# A helical minibinder against a DUF3718 protein

The surface this binder covers is mostly helical and rich in arginine, with a small patch of valine and tyrosine just before a loop. It belongs to a DUF3718 domain-containing protein from Ferrimonas balearica, and the 65-residue minibinder lays its second and third helices across it.

Target sequence: MKAVALTAMISLGFIATSQAASVEFVPQDRSTATKLCIAAATMKPMQLRQAIKHQGLTEQSAVRAIDCNDENIATFAARYNPDRRSVRRLGVYAPQGTVTIQEQAQTHSDTPVVIALTGRYR

Starting binder: SPEADLRFFRRVRRRVRRMPLSEGIETLTRTLRQLVREGASEALLERMFGLFDKVMELDEAARAQ

A model of the two together, with the target as the first chain:
């Protein structure tokens, strides 16, 4: 029977493999700020630019105006967005001392990390 | 002026092509921050961000090998 087919999953358990923990954001409201916080945490550069533009902002005005869970949106993106390009683009507009890009640490967890997310205008 | 902006962009692009990708990213980050502070034209910023995205894409590809 096909129990040996799961052996391919061992090779997929790539050693590269500190596997990242999944993160799930639960927006606490439907505001523009909260929508852009999710976008900053999850989107690739062009998607993020378009999401910001769709809300009537520029990347610069978003970084100046928005905090995500009490962090600047660029710092929040650096914490959660795995796409380093999006993080670096927002970082152009951020104050000095922006958190450096971190890869999410691999965790052994049966459930995703759930983060309540509120965006606020400063 | 549009002509001066294009000359500046080409100079930066040439310089960045001659350096390691990670150094290019840091150079472009500093340059973009300065251009934003100086109120550079949107056209120049668009060209500069295009180069930035390209260099970052190449850096990601190099890391993925």
């Amino acid at each position: 029977m096909k129990a040996v087919a799961l052996t391919a999953m061992i090779s997929l358990g790539f050693i590269a493999t500190s596997q990242a923990a999944s993160v799930e954001f639960v927006p606490q409201d439907r505001s523009t700020a909260t929508k852009l916080c999710i976008a900053a945490a999850t989107m690739k550069p062009m998607q993020l630019r378009q999401a910001i533009k769709h809300q009537g902002l520029t990347e610069q005005s978003a970084v100046r105006a928005i905090d995500c869970n009490d962090e600047n949106i660029a710092t929040f993106a650096a914490r959660y967005n795995p796409d380093r390009r999006s993080v670096r683009r927002l970082g152009v507009y951020a104050p000095q001392g922006t958190v450096t890009i971190q890869e999410q640490a691999q965790t052994h967890s049966d459930t995703p990390v759930v983060i309540a997310l509120t965006g606020r205008y400063r | 002026s549009p002509e001066a902006d294009l000359r500046f962009f080409r100079r930066v692009r040439r310089r960045v092509r001659r350096m390691p990708l990670s150094e290019g990213i840091e150079t472009l980050t500093r340059t973009l921050r300065q251009l934003v502070r100086e109120g550079a034209s949107e056209a120049l910023l668009e060209r500069m961000f295009g180069l930035f995205d390209k260099v970052m894409e190449l850096d990601e590809a190099a890391r993925a090998q």

Nothing here has been tested at the bench: the structures and all effects on binding are a model's predictions. Each variant makes one change to the binder, starting from the best design so far.

## The arginine face and the hydrophobic patch

We begin with M to Q at position 56, on helix 3, where methionine lies against the target's R85 and R88. The variant is predicted to bind more tightly, and the change is kept. Glutamine holds both contacts and adds a hydrogen bond to R88. It probably suits the site because it can lie along an arginine's stem while its amide oxygen accepts a hydrogen bond.

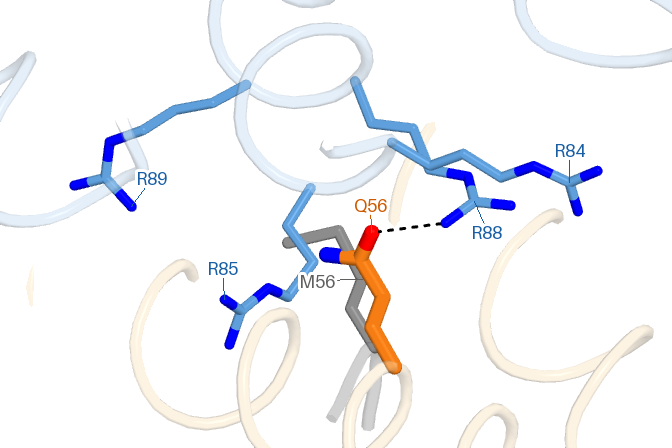
M to Q at position 56, with the old side chain gray, the new one orange and the target's R84, R85, R88 and R89 blue. These views use one predicted model apiece and draw its polar contacts as dashes; the text counts only contacts that most of the models share.

On helix 2, L to W at position 32 replaces a leucine that rests on the target's V92. This comes out far behind in the prediction, so leucine stays. The model cannot place the binder reliably, and we can only infer that the indole is too bulky.

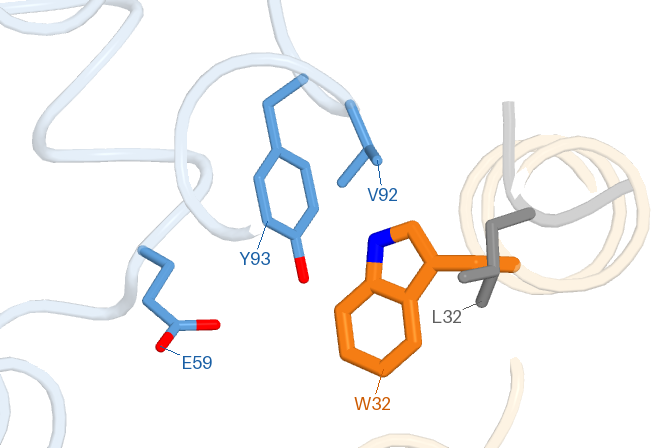
L to W at position 32, beside the target's E59, V92 and Y93.

F to Y at position 49 adds a hydroxyl to a helix 3 ring nestled among the target's R89, V92 and Y93. The variant is expected to be a much weaker binder and is dropped. There is no trustworthy pose to inspect, but burying a hydroxyl in a closely fitted site could be costly.

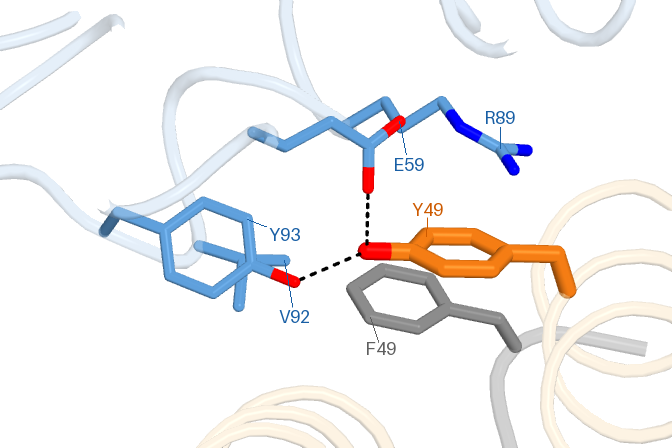
F to Y at position 49, among the target's E59, R89, V92 and Y93.

I to Q at position 25 alters the helix 2 residue that leans on the target's R88. Predicted binding is much weaker, and isoleucine is retained. With the binder's placement uncertain, the reason is a guess: R88 may need a nonpolar neighbour on this side, even though it accepts glutamine at binder position 56.

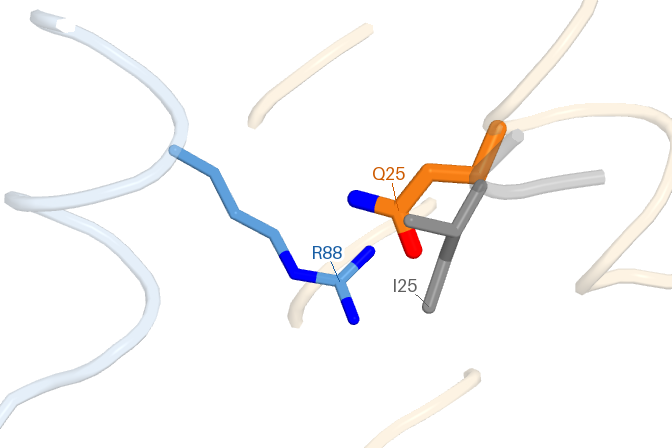
I to Q at position 25, next to the target's R88.

## The loop and the end of the target helix

The binder's R33 hydrogen-bonds to the target backbone at G91 and A94 and lies against V92 and Q96. With R to L at position 33, the design falls far behind in the prediction and is set aside. Leucine touches the target's V92 and G97, but the binder shifts. Its I25 and L32 lose their contacts and F49 leaves the target's Y93, while its E46 gains a salt bridge to the target's R89 but nears the like-charged E59. The backbone hydrogen bonds, which a leucine side chain cannot make, probably hold the binder in register.

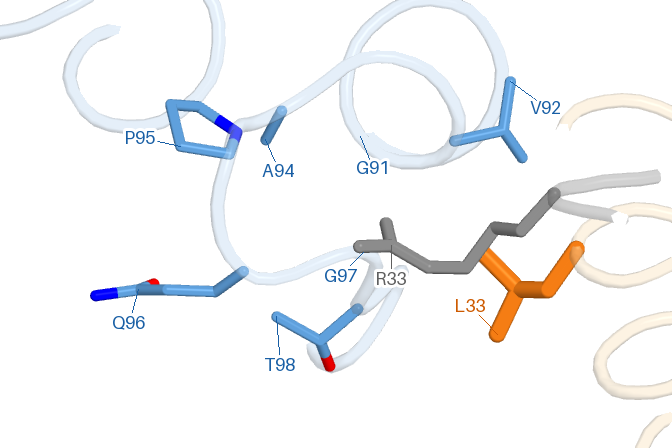
R to L at position 33, with the target's G91, V92 and A94 through T98.

F to S at position 49 removes the ring that contacts the target's R89, V92 and Y93. This variant is predicted to bind far more weakly, so phenylalanine remains. No dependable pose emerges; presumably serine is too small and polar to cover the patch.

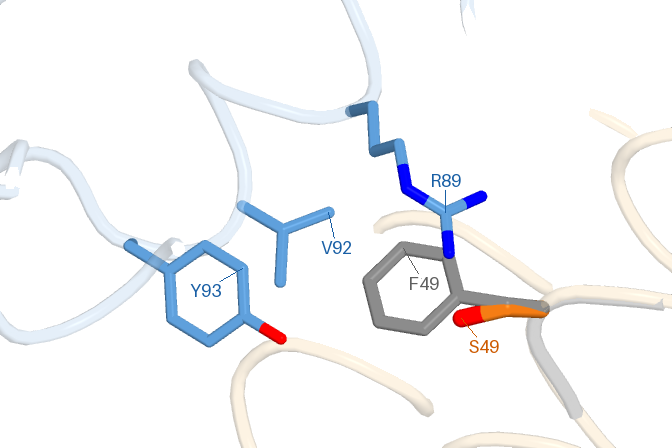
F to S at position 49, overlaid on the earlier design's pose, with the target's R89, V92 and Y93.

L to F at position 32 puts a flat ring where leucine meets the target's V92. A much weaker binder is expected, and the change is discarded. Again the model finds no convincing placement. Phenylalanine is also hydrophobic, so size or shape is the likelier problem.

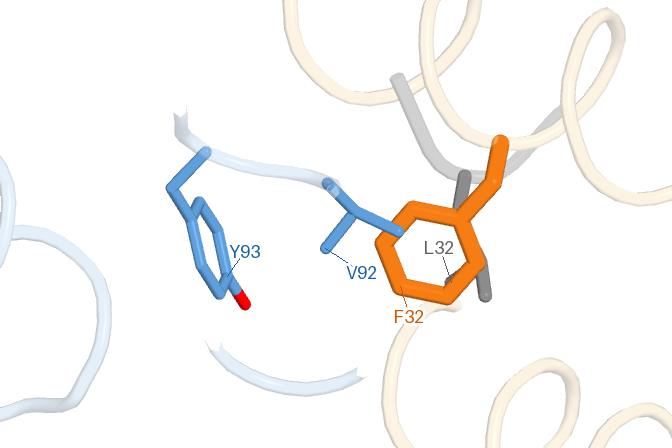
L to F at position 32, near the target's V92 and Y93.

One turn along helix 2, V to Y at position 36 enlarges a residue that touches the target's Y93. The prediction puts it far behind, and valine stays. Tyrosine keeps that contact and reaches the target's Q60, while the binder's R33 loses touch with Q96 and its E60 moves away from the target's like-charged D83. These mixed differences do not explain so large a drop.

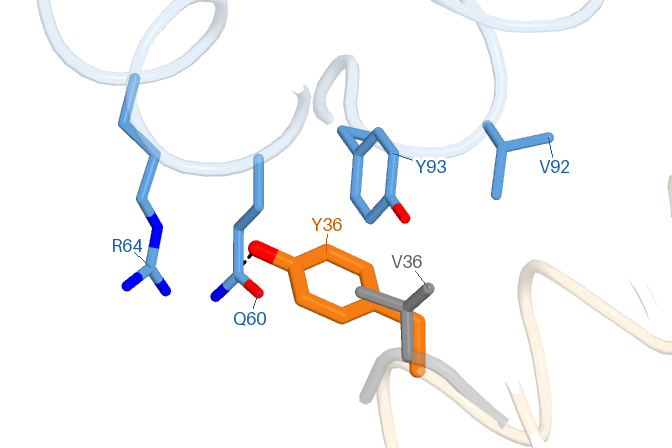
V to Y at position 36, with the target's Q60, R64, V92 and Y93.

## Around the target's R85, R88 and V92

E to D at position 57 shortens a helix 3 glutamate that has no lasting contact with the target. The variant comes out ahead in the prediction and becomes the best design so far, carrying both Q56 and D57. Aspartate forms a salt bridge with the target's R85. Elsewhere, the binder's F52 picks up the target's R89, and its R33 lets go of Q96. The shorter, less flexible side chain may hold its charge where R85 can meet it.

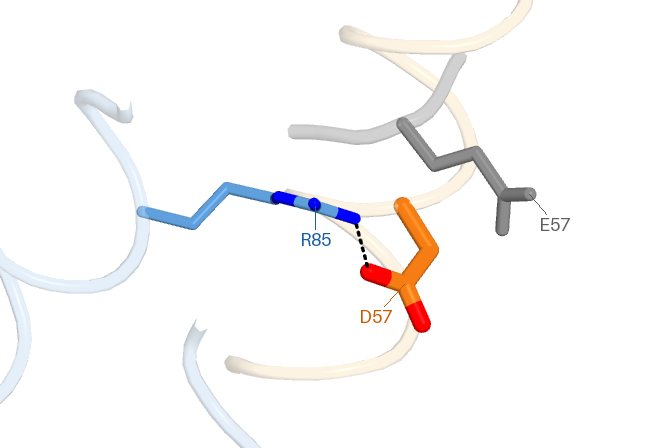
E to D at position 57, beside the target's R85.

Q to A at position 56 trims the glutamine that lies against the target's R85 and R88 and hydrogen-bonds to the latter. Binding is predicted to be much weaker, so glutamine is kept. Alanine touches only R88, and the binder's F52 and E60 lose contact with the target's R89 and R85, respectively. A methyl group apparently lacks the reach and polarity this site favors.

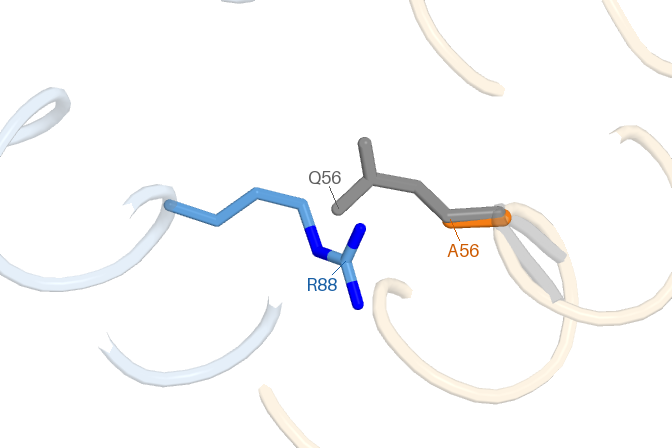
Q to A at position 56, with the old binder overlaid on the new pose beside the target's R88.

L to Y at position 32 swaps the leucine on the target's V92 for a ring with a polar tip. It is expected to be a far weaker binder and is not taken forward. Tyrosine contacts the target's V92 and Y93 and hydrogen-bonds to Y93, and the binder moves, gaining salt bridges through its E42 and E46. However, its R33 loses the target's G91 and V92, and its I25 leaves R88. As with the other aromatics here, the ring probably cannot fit the original arrangement, and the new contacts do not seem to compensate.

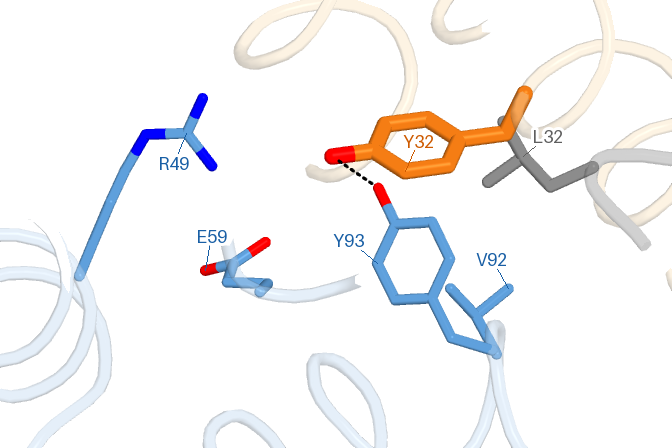
L to Y at position 32, with the target's R49, E59, V92 and Y93.

Q to M at position 56 restores the starting residue, now alongside D57, in place of the glutamine that touches the target's R85 and hydrogen-bonds to R88. This lands far behind in the prediction, and Q56 stays. Methionine contacts both arginines but makes no hydrogen bond. The binder's F52 and E60 lose the same contacts as with alanine, although its E46 gains a salt bridge to the target's R49. Since methionine has ample reach, the amide looks like the important feature.

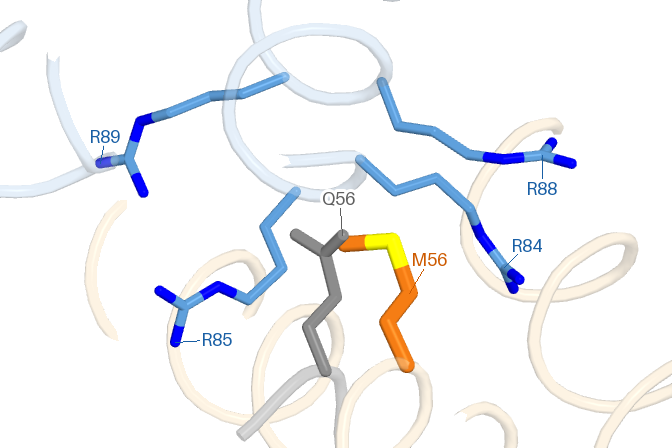
Q to M at position 56, among the target's R84, R85, R88 and R89.

## The middle of binder helix 3

D to E at position 53 lengthens an aspartate that forms a salt bridge with the target's R89. Tighter binding is predicted, and E53 joins Q56 and D57 in the best design so far. Glutamate pairs with the target's R85 instead and lies against both it and P45. The binder's E42 and E46 gain salt bridges to the target's R49, while its F52 and E60 lose their contacts with R89 and R85. The extra methylene may let helix 3 match its acids to the arginines more comfortably.

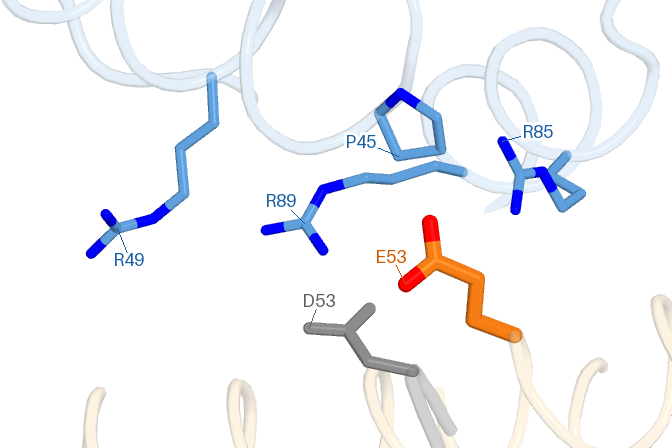
D to E at position 53, with the target's P45, R49, R85 and R89.

E to R at position 53 reverses the charge of the residue now touching the target's P45 and paired with R85. The variant is predicted to bind much more weakly and is dropped. Its pose is unresolved, but repulsion from the nearby target arginines is a natural explanation.

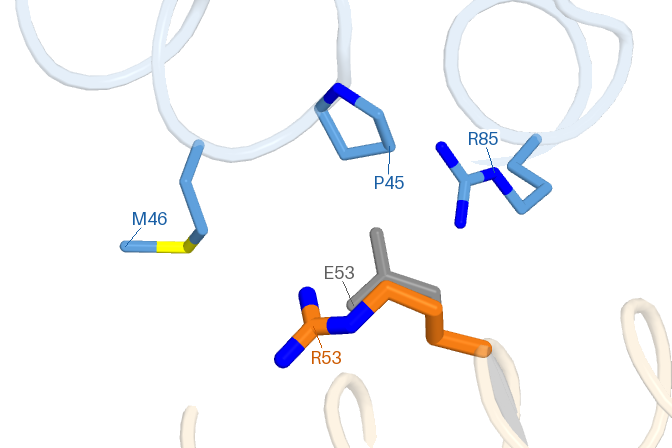
E to R at position 53, overlaid on the earlier design's pose, with the target's P45, M46 and R85.

F to W at position 49 enlarges the ring seated on the target's R89, V92 and Y93. In the prediction it trails by a wide margin, so F49 is retained. Tryptophan keeps those contacts and hydrogen-bonds to Y93, and the binder's E53 and E60 pick up the target's R89 and R85, respectively. Yet its E42 and E46 lose their salt bridges to the target's R49. Making room for the larger ring may draw that end of the helix away.

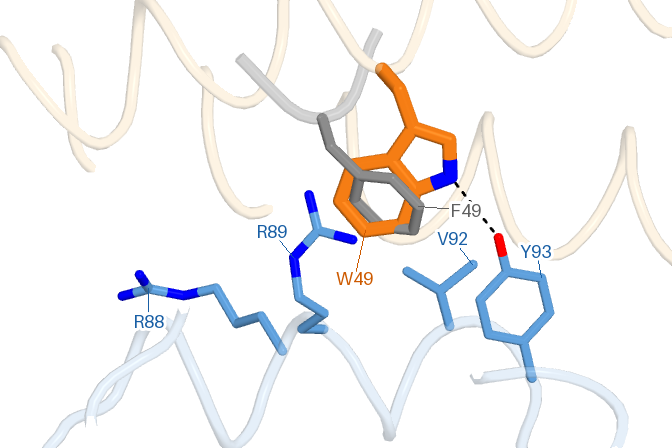
F to W at position 49, among the target's R88, R89, V92 and Y93.

L to K at position 45 puts a charge where leucine only grazes the target's Y93. Predicted binding is essentially unchanged, and the best design so far keeps its leucine. Lysine makes no persistent contact, which suggests that this position contributes little to the interface.

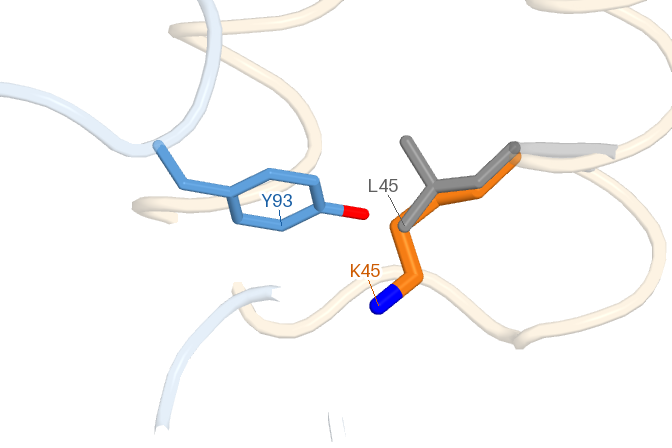
L to K at position 45, near the target's Y93.

F to L at position 49 exchanges the ring on the target's R89, V92 and Y93 for a branched aliphatic side chain. The result is expected to be a much weaker binder and is set aside. Leucine merely brushes R89 and Y93, and the binder shifts. Its E42 and E46 part from the target's R49, although its E60 gains contact with R85. Hydrophobicity alone seems insufficient without the phenyl ring's size and flat face.

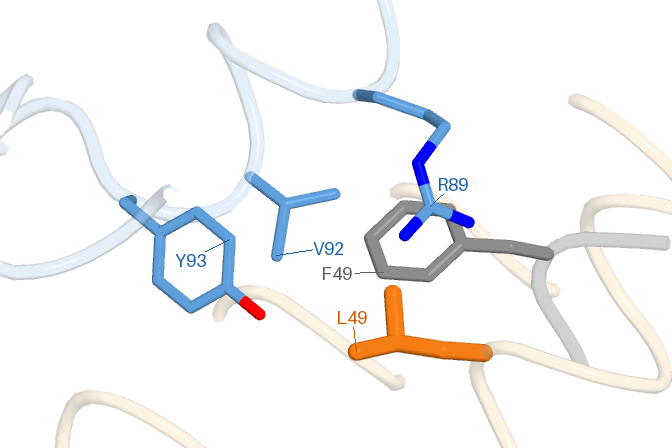
F to L at position 49, with the target's R89, V92 and Y93.

## The interface as a whole

The best design overall combines M to Q at position 56, E to D at position 57 and D to E at position 53. It is predicted to bind far more tightly than the starting design, and its interface is modelled with confidence.

Final binder: SPEADLRFFRRVRRRVRRMPLSEGIETLTRTLRQLVREGASEALLERMFGLFEKVQDLDEAARAQ

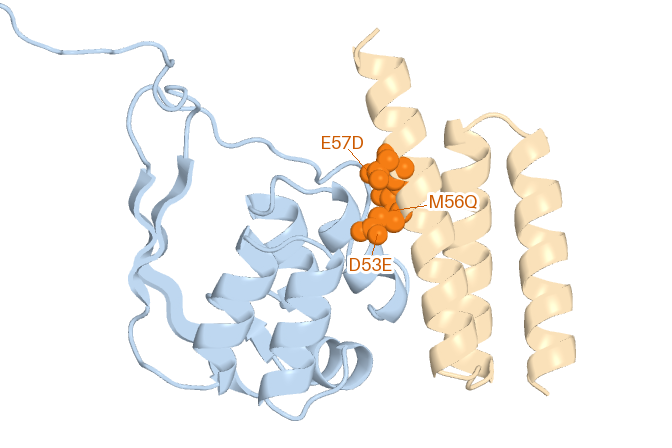
The final complex, with the target pale blue, the binder pale orange and the side chains that differ from the start as orange spheres.

The predictions favor a closely fitted nonpolar centre over the target's V92 and Y93, made of phenylalanine at binder position 49, leucine at 32 and valine at 36. On either side, they favor isoleucine at 25 against the target's R88 and arginine at 33 to hydrogen-bond to the target backbone at G91 and A94.

Around that centre, they favor acids and an amide matched to the target's basic residues. Glutamine at binder position 56 hydrogen-bonds to R88, and glutamate at 53 and aspartate at 57 both pair with R85, so the preferred length of an acid depends on where it sits. The binder's E42 and E46 pair with the target's R49 and also reach K53 and R89, respectively, though neither is varied here.

The changes to avoid, on these predictions, are aromatic rings at binder positions 32 and 36, a larger, smaller or more polar residue at 49, a polar one at 25, positive charge at 53, and loss of the hydrogen-bonding groups at 33 and 56. An added contact seems to be worth little if making it unseats the rest of the interface.